What does a small antibody domain need in order to sit well on a G protein alpha subunit, the kind of protein that relays signals from cell-surface receptors? The target here is the alpha 15 subunit (Gq class) from a teleost fish, and the binder is a nanobody. Both are numbered sequentially along the chains shown.

Target sequence: MTESAIIIFWPSIFSSGTGESGKTTFIRQMRIIHGRGFSEEERRTFAKCIFQNIVTAMKAMTGAMTTLRIPYHNPENEMYATWLRDVNTVQVSQLERGYVDGIRRLWADSGIRACYSRRCEYQLLDSTEYYMSNLDRISAPDYIPTEQDVLRVRFPTTGIHDYSFTINKI

Starting binder: QVQLVESGGGLVQVGGSLRLSCVVSGSSFVLARVGWYRQAPGKRREMVADIWGLDTIDYAGSVKGRFTISRDNAKKTSYLQMNNVKPEDTGVYYCRLKHNGEYWGQGTQVTVSS

Co-folded model of the target and the binder:
């Protein structure tokens, strides 16, 4: 049987909300439902995006702390937030120990948690709590994304992205 | 523009001590991975010491117990205290920063003489 490749365009569409789309999640779910899911090798290709989502999510919350005037419970966490703001997300290819340490401390801060509870007032990836709750597993040196980790990935809404998936039916 | 400037290299007698400094400018420094690497003539550049995260430190086996890495976040400076130096510690010592990429200093020569 000849395998089919599906090229999926992620439209560059202006949106008033988070631009991360259910279309990407739906396509990944369709792969799992209609086939044997993603192979280990395929799942590994998403690791960089997952790491970037985690950094993006925490940067969004630290930015919202300023906008919403929410103080950090631990004042030392202001220093980690300032450092994280300087991280170039597109260059993140792995979760360095410094990123993990800073993000873990920020996520445990009750100010950040209050900011998270007010997430309707700013833009935040809907996968935030999932990834933060799994940070230790995702940051492990031998990390391989699970299918659920892949399903939660969000891509920027700015630009057209081409994706090819192979759907096998017997 | 990220710059790393090493200083403190020079001639030191076997068993002596030397302190290297690396001043970082143009980049955030706290939690970044900062390290010292060395290269002897004809050899590959090798890790000597790394510090990253809150307090994670790693040493090459050949320097453990003799060298100490530290940093001062306010001064954006990494230090390498070299004690009880040996002839095999001779080489060019490079500072390395991993934060939004990888950056290297120009290096500082350390020469251990008998």
């Amino acid at each position: 049987m000849t395998e089919s490749a599906i090229i999926i365009f992620w439209p560059s569409i202006f949106s008033s909300g988070t631009g991360e789309s259910g279309k990407t999640t739906f396509i990944r779910q369709m792969r799992i439902i209609h086939g044997r899911g993603f192979s280990e090798e395929e799942r590994r290709t998403f690791a960089k995006c997952i790491f970037q989502n985690i950094v993006t999510a925490m940067k969004a919350m630290t930015g919202a702390m300023t906008t919403l005037r929410i103080p950090y419970h631990n004042p030392e966490n202001e220093m980690y937030a300032t450092w994280l703001r300087d991280v170039n997300t597109v260059q993140v290819s792995q979760l360095e120990r410094g990123y993990v340490d800073g993000i873990r401390r920020l996520w445990a801060d009750s100010g950040i948690r209050a900011c998270y509870s007010r997430r309707c007032e700013y833009q935040l990836l809907d996968s935030t709590e999932y990834y933060m709750s799994n940070l230790d597993r995702i940051s492990a040196p031998d990390y391989i994304p699970t299918e659920q980790d892949v399903l939660r990935v969000r891509f920027p809404t700015t630009g057209i992205h081409d994706y090819s998936f192979t759907i096998n039916k017997i | 523009q990220v710059q790393l400037v090493e200083s403190g290299g020079g001639l030191v007698q076997v068993g002596g001590s030397l302190r290297l400094s690396c001043v970082v400018s143009g980049s955030s420094f706290v939690l970044a991975r900062v390290g010292w690497y060395r290269q002897a003539p004809g050899k590959r550049r090798e890790m000597v010491a790394d510090i990253w995260g809150l307090d994670t430190i790693d040493y090459a086996g050949s320097v453990k117990g003799r060298f100490t890495i530290s940093r001062d976040n306010a001064k954006k400076t990494s230090y390498l205290q070299m004690n009880n130096v040996k002839p095999e510690d001779t080489g060019v010592y490079y500072c390395r920063l991993k934060h939004n990429g990888e950056y290297w200093g120009q290096g500082t020569q350390v020469t251990v003489s008998s």

How does this first template sit? It lies against a mostly helical surface that mixes aromatic and charged residues. From the binder's first loop, CDR1, Ser28 hydrogen-bonds to the target's Asp86, while Val30 and Leu31 rest on its Trp83. From CDR2, Trp52 covers the target's Arg97, and Leu54 nestles among Tyr80, Asp101 and Arg105. From CDR3, Lys98 pairs with the target's Glu96, His99 reaches Trp83, Val87 and Asp86, and Asn100 hydrogen-bonds to the backbone of Asp86 and Asn88. Everything said here about structure and binding comes from computed prediction; none of it has been measured in a laboratory.

What if CDR1 and CDR2 change together, as Arg33Thr/Leu54His? The predicted effect is close to neutral, and the template stays. Arg33 has no lasting contact with the target, and Thr33 only brushes Arg97 and Gly98. His54 keeps light touches on the target's Tyr80, Asp101 and Arg105 but loses Leu54's closer packing and its backbone hydrogen bond to Asp101. Perhaps small gains and losses cancel.

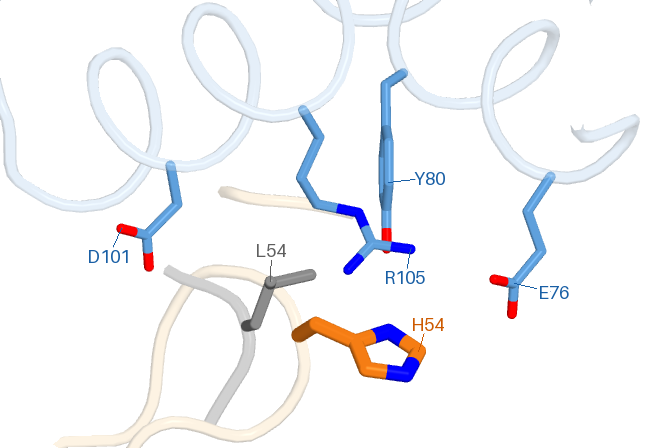
Leu54His, with the old side chain in gray, the new one in orange and the target's Glu76, Tyr80, Asp101 and Arg105 in blue. Dashes in these pictures mark polar contacts in a single prediction; the text goes by what most predictions agree on, which may be fewer bonds.

Can CDR2 take a charge while CDR3 takes a greasy side chain, as Leu54Lys/Asn100Met? This candidate is a far poorer predicted binder, and the template stands. The model finds no placement it trusts, so there are no new contacts to read. Methionine cannot replace the polar side chain of Asn100, which bonds to the target's backbone at Asp86 and Asn88; that may contribute, but the pair is not separated.

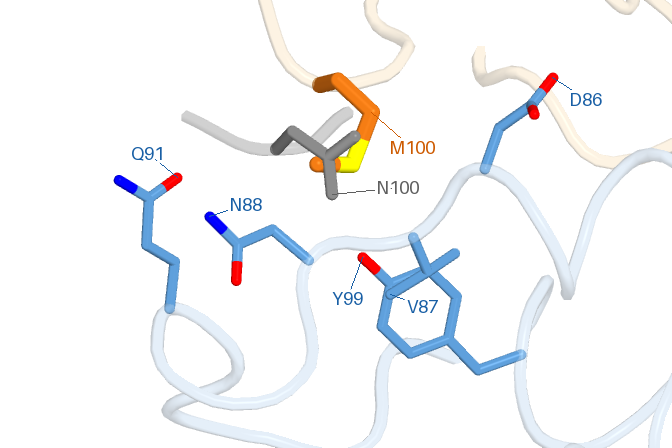
Asn100Met beside the target's Asp86, Val87, Asn88, Gln91 and Tyr99.

What follows from Leu31Gly/Arg33Thr/Thr56Lys, which trims CDR1 and adds a charge to CDR2? It is computed to be favorable, a plain gain, and becomes the template. Gly31 merely grazes the target's Tyr80 and Trp83, where Leu31 packed. Lys56, replacing a threonine that hardly met Arg97, forms a salt bridge with the target's Asp101, though it also lies near the like-charged Arg105. The binder's Asp55 and Asp58 now pair with Arg105 and Arg97. The new charge pairs plausibly outweigh the lost packing, but no single substitution can claim the gain.

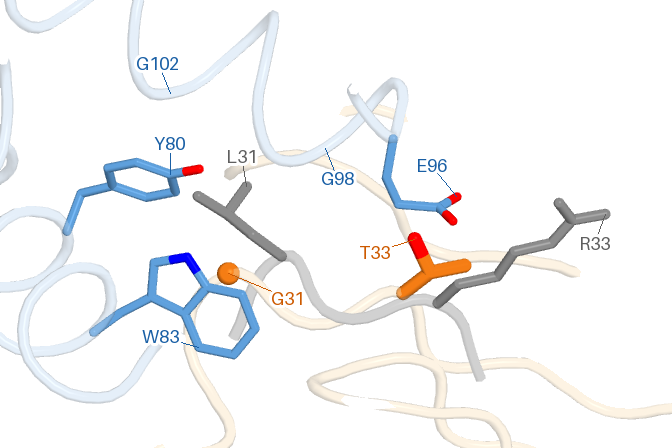
Leu31Gly and Arg33Thr near the target's Tyr80, Trp83, Glu96, Gly98 and Gly102.

And Phe29Arg/Asp58Glu/His99Tyr, which touches all three loops? It is expected to reduce affinity greatly, so the template is kept. Before the change, Asp58 pairs with the target's Arg97 and His99 hydrogen-bonds to Asp86, while Phe29 has no steady contact. Afterwards no reliable pose emerges. Glutamate keeps the charge of Asp58, so loss of charge there is not an obvious cause; the contacts leave the result unexplained.

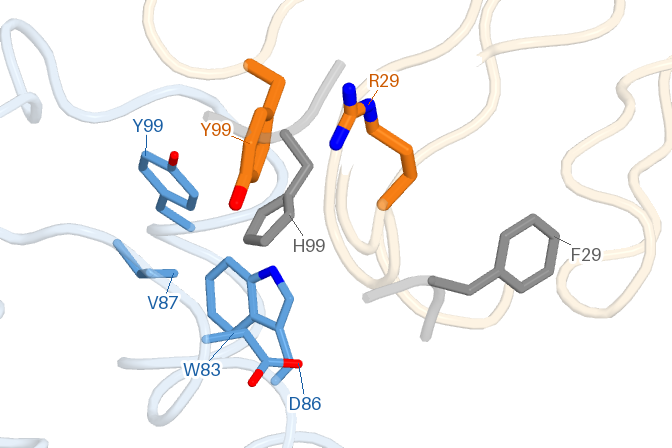
His99Tyr and Phe29Arg with the target's Trp83, Asp86, Val87 and Tyr99.

Would Ser28His, alone, strengthen the edge of CDR1? The candidate is inferior by the score, and the template does not change. His28 still packs on the target's Asp86 but loses the hydrogen bond that Ser28 makes there. A new backbone hydrogen bond from the binder's Leu54 to Tyr80 does not make up the difference. The lost polar contact is a likely reason.

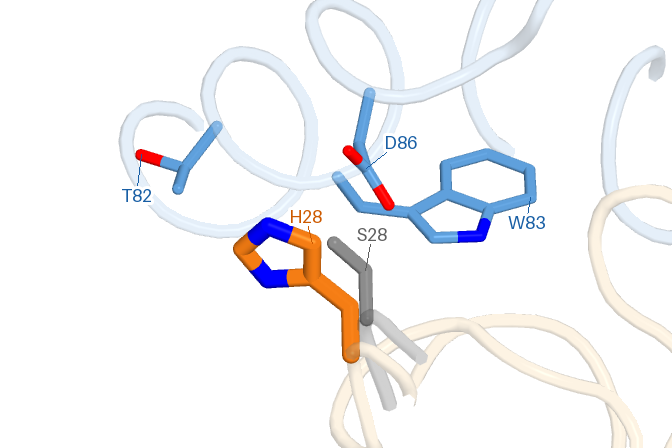
Ser28His near the target's Thr82, Trp83 and Asp86.

Now suppose the same position turns acidic and a neighbor shrinks: Ser28Glu/Val30Gly? This is a better predicted binder, and it is carried forward as the template. Glu28 gives up the hydrogen bond to the target's Asp86 but packs on both Asp86 and Trp83. Gly30 drops only a faint touch on Met79. An acid beside Asp86 is not an obvious improvement, so the contacts explain the gain poorly, and the two substitutions share it.

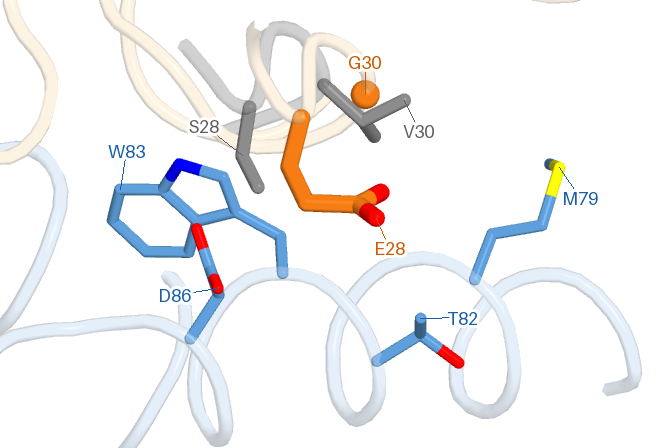
Ser28Glu and Val30Gly facing the target's Met79, Thr82, Trp83 and Asp86.

Could more aromatic rings help, as in Leu54Tyr/Lys56Tyr/His99Tyr? The predicted effect is strongly negative, and the template remains. In it, Leu54 packs on the target's Glu76, Tyr80 and Arg105, and His99 hydrogen-bonds to Trp83 and Asp86. With three tyrosines, the model no longer commits to a binding pose. Their added bulk may crowd the surface, though which ring matters most is unknown.

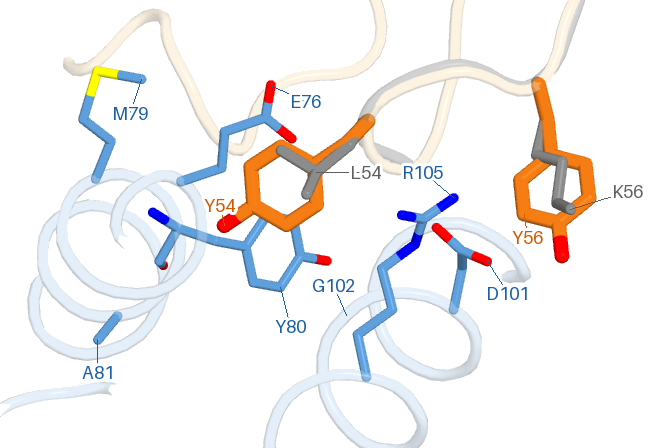
Leu54Tyr and Lys56Tyr, laid onto the earlier design's pose, with the target's Glu76, Met79, Tyr80, Ala81, Asp101, Gly102 and Arg105.

What about Leu54Met/Asp58Lys/His99Tyr? Again the template holds: this candidate is far inferior by the score. Asp58 forms a salt bridge with the target's Arg97, and lysine would set positive against positive. That repulsion is a reasonable suspect, but the pose is lost and the other two substitutions may share the blame.

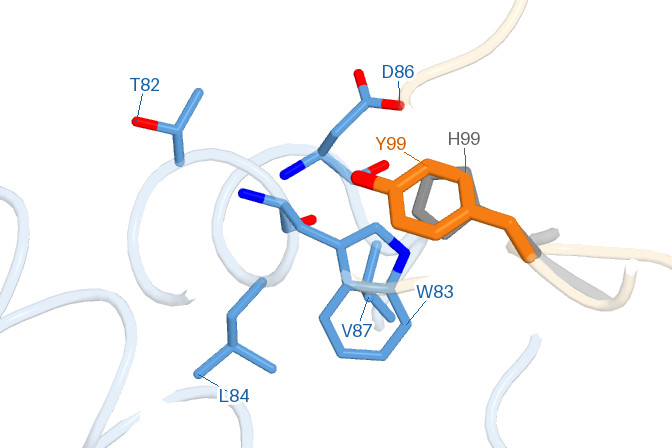
His99Tyr, laid onto the earlier design's pose, near the target's Thr82, Trp83, Leu84, Asp86 and Val87.

Does Val34Ile, a slightly larger greasy residue in CDR1, matter? It is computed to be neither favorable nor unfavorable, and the template stays. Neither side chain has a steady contact with the target, which fits the flat result.

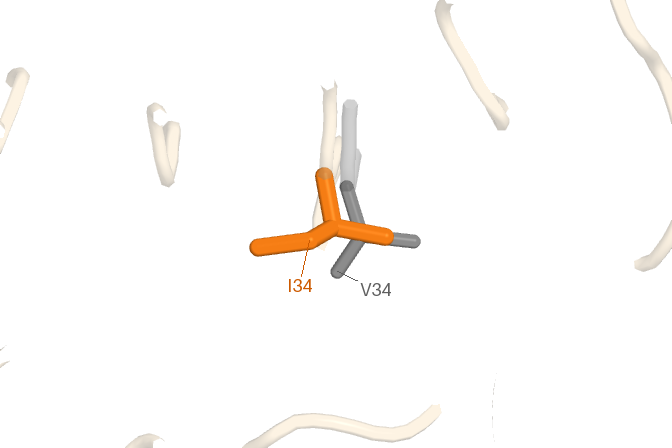
Val34Ile, with no target residue close enough to be drawn.

Is Lys56 worth keeping, given its like-charged neighbor Arg105 on the target? Lys56Thr tests this alone, and it is expected to reduce affinity, so the template keeps its lysine. Thr56 only skims the target's Arg97, and the binder's Asp50 loses its salt bridge with that same arginine. Packing of the binder's Asn73 on Met79 is new. Losing the charge pair probably costs more than easing the repulsion gains.

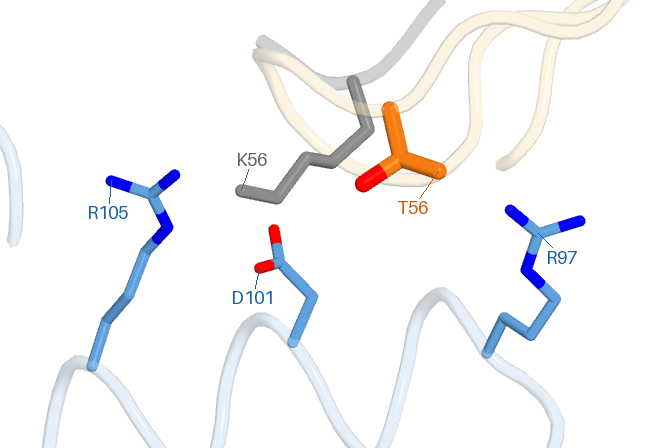
Lys56Thr near the target's Arg97, Asp101 and Arg105.

How does the surface receive Gly31Val/Asp50Ser/Leu54Phe? It is a much poorer predicted binder, and the template is unchanged. Asp50 starts with a salt bridge to the target's Arg97, which uncharged serine cannot form. That may be part of the trouble, but no dependable pose remains to show what the bulkier Val31 and Phe54 do.

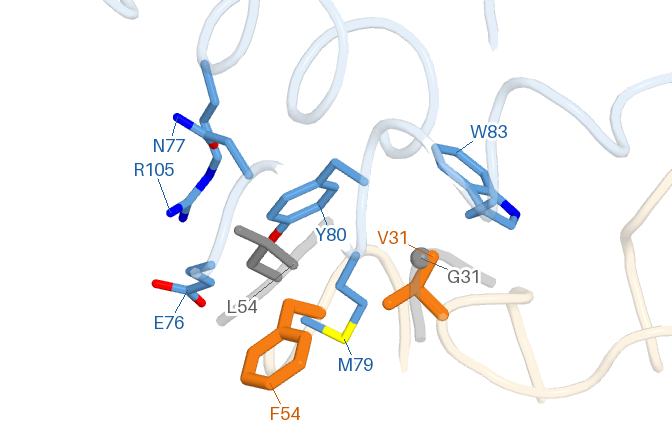
Leu54Phe and Gly31Val with the target's Glu76, Asn77, Met79, Tyr80, Trp83 and Arg105.

And Phe29His, a lone change from greasy to more polar? The score hardly moves, and the template stays as it is. Position 29 has no steady contact with the target before or after, so there is little for the new side chain to alter.

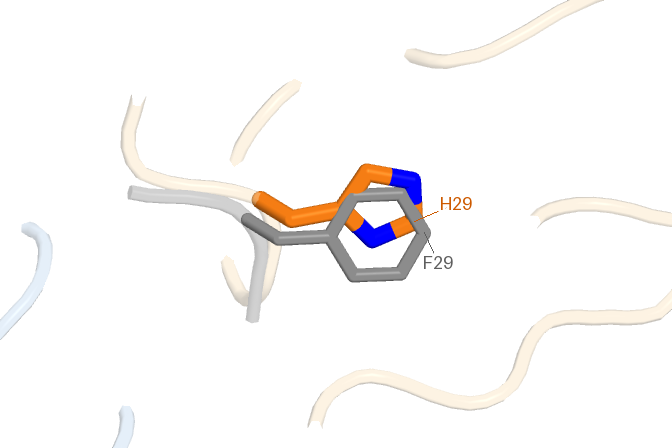
Phe29His, with no target residue close enough to be drawn.

What does Leu54His do now, on its own, in a template that has changed around it? It is superior by a large margin in the score, and becomes the template. Leu54's packing on the target's Glu76, Tyr80 and Arg105 gives way to two hydrogen bonds with Tyr80, one from the backbone of His54. The binder's Thr33 now bonds to Glu96 and His99 to Tyr99, while Asp58 and Lys98 lose their salt bridges. The polar ring seems to suit this mixed patch, although the same substitution did little in its earlier setting.

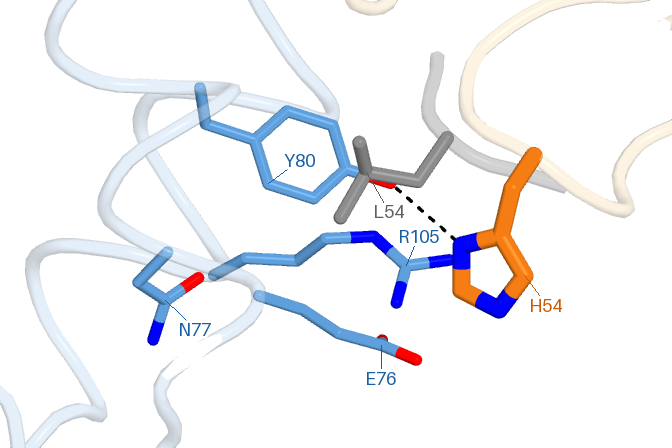
Leu54His with the target's Glu76, Asn77, Tyr80 and Arg105.

Can Glu28Leu/Phe29Tyr/Asn100Asp build on that? The predicted effect is sharply negative, and the template stays. Leu28 keeps only slight contact with the target's Trp83 and Asp86. Asp100 loses the hydrogen bonds to the backbone of Asp86 and Asn88, and His54 loses its backbone bond to Tyr80. A negative charge near the target's Asp86 may be unwelcome, though the three changes are not told apart.

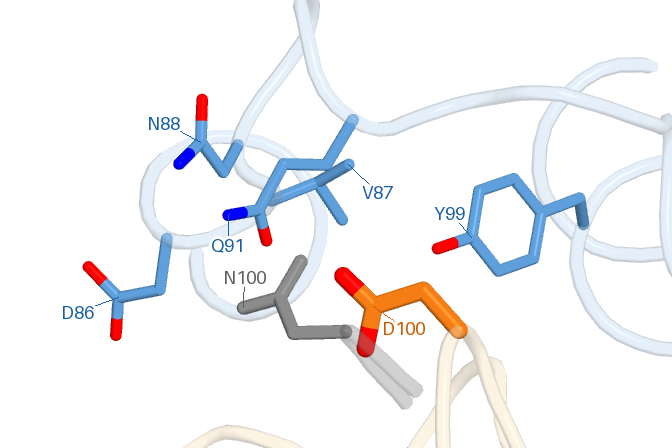
Asn100Asp beside the target's Asp86, Val87, Asn88, Gln91 and Tyr99.

Last, should Gly31 grow back into leucine? Gly31Leu is computed to be unfavorable, and the template keeps its glycine. Leu31 itself packs on more of the target, including Tyr80, Trp83 and Tyr99, and Asp58 regains its salt bridge with Arg97. Yet the binder's Ala32 leaves Trp83, Thr33 loses its bond to Glu96, and Trp52 leaves Asp101. The larger side chain probably disturbs its neighbors.

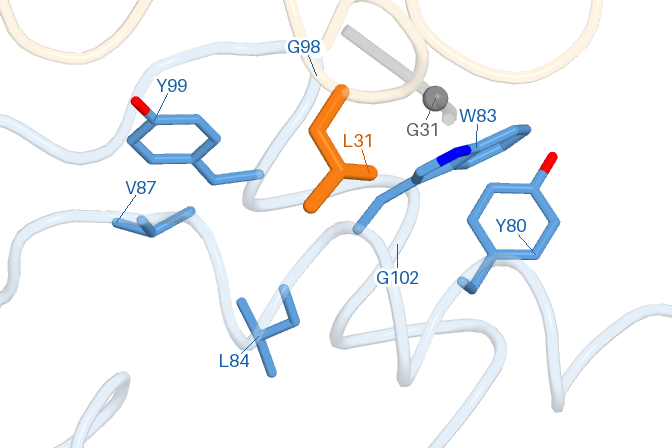
Gly31Leu with the target's Tyr80, Trp83, Leu84, Val87, Gly98, Tyr99 and Gly102.

So the best design is the template that gained Leu54His on its own. It also carries Ser28Glu, Val30Gly, Leu31Gly, Arg33Thr and Lys56 in place of Thr56, and it is predicted to be far better than the start.

Best design: QVQLVESGGGLVQVGGSLRLSCVVSGSEFGGATVGWYRQAPGKRREMVADIWGHDKIDYAGSVKGRFTISRDNAKKTSYLQMNNVKPEDTGVYYCRLKHNGEYWGQGTQVTVSS

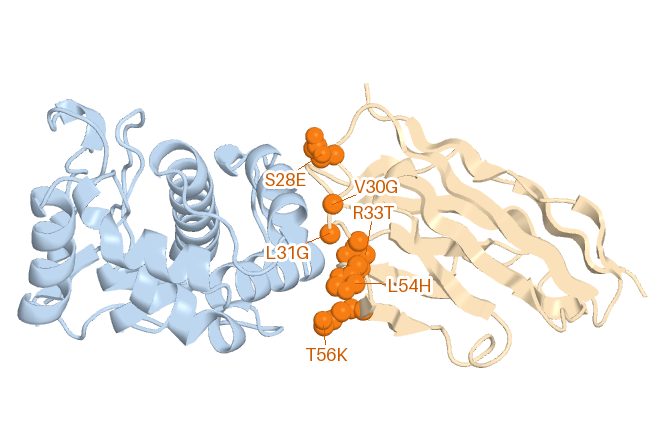
The whole final complex, target in pale blue and binder in pale orange, with the side chains that differ from the start as orange spheres.

What, then, does this target want? The predictions favor small residues where CDR1 meets Tyr80 and Trp83: glycine at 31 beats leucine when tested alone. At 28, glutamate appears in a gain and histidine falls short of serine. In CDR2, they favor charges that answer the target's own: Lys56 toward Asp101, and acids at 50 and 55 toward Arg97 and Arg105. Position 54 favors histidine, but only in the right surroundings; lysine, tyrosine, methionine and phenylalanine there all appear in failed combinations. In CDR3, keeping His99 and Asn100 is the cautious choice, since each bonds to the target and every candidate that replaces either does far worse, though always alongside other changes. Positions 29 and 34 offer little leverage by themselves. What to avoid is bulk that unsettles neighboring contacts, and the loss of a charge that already has a partner.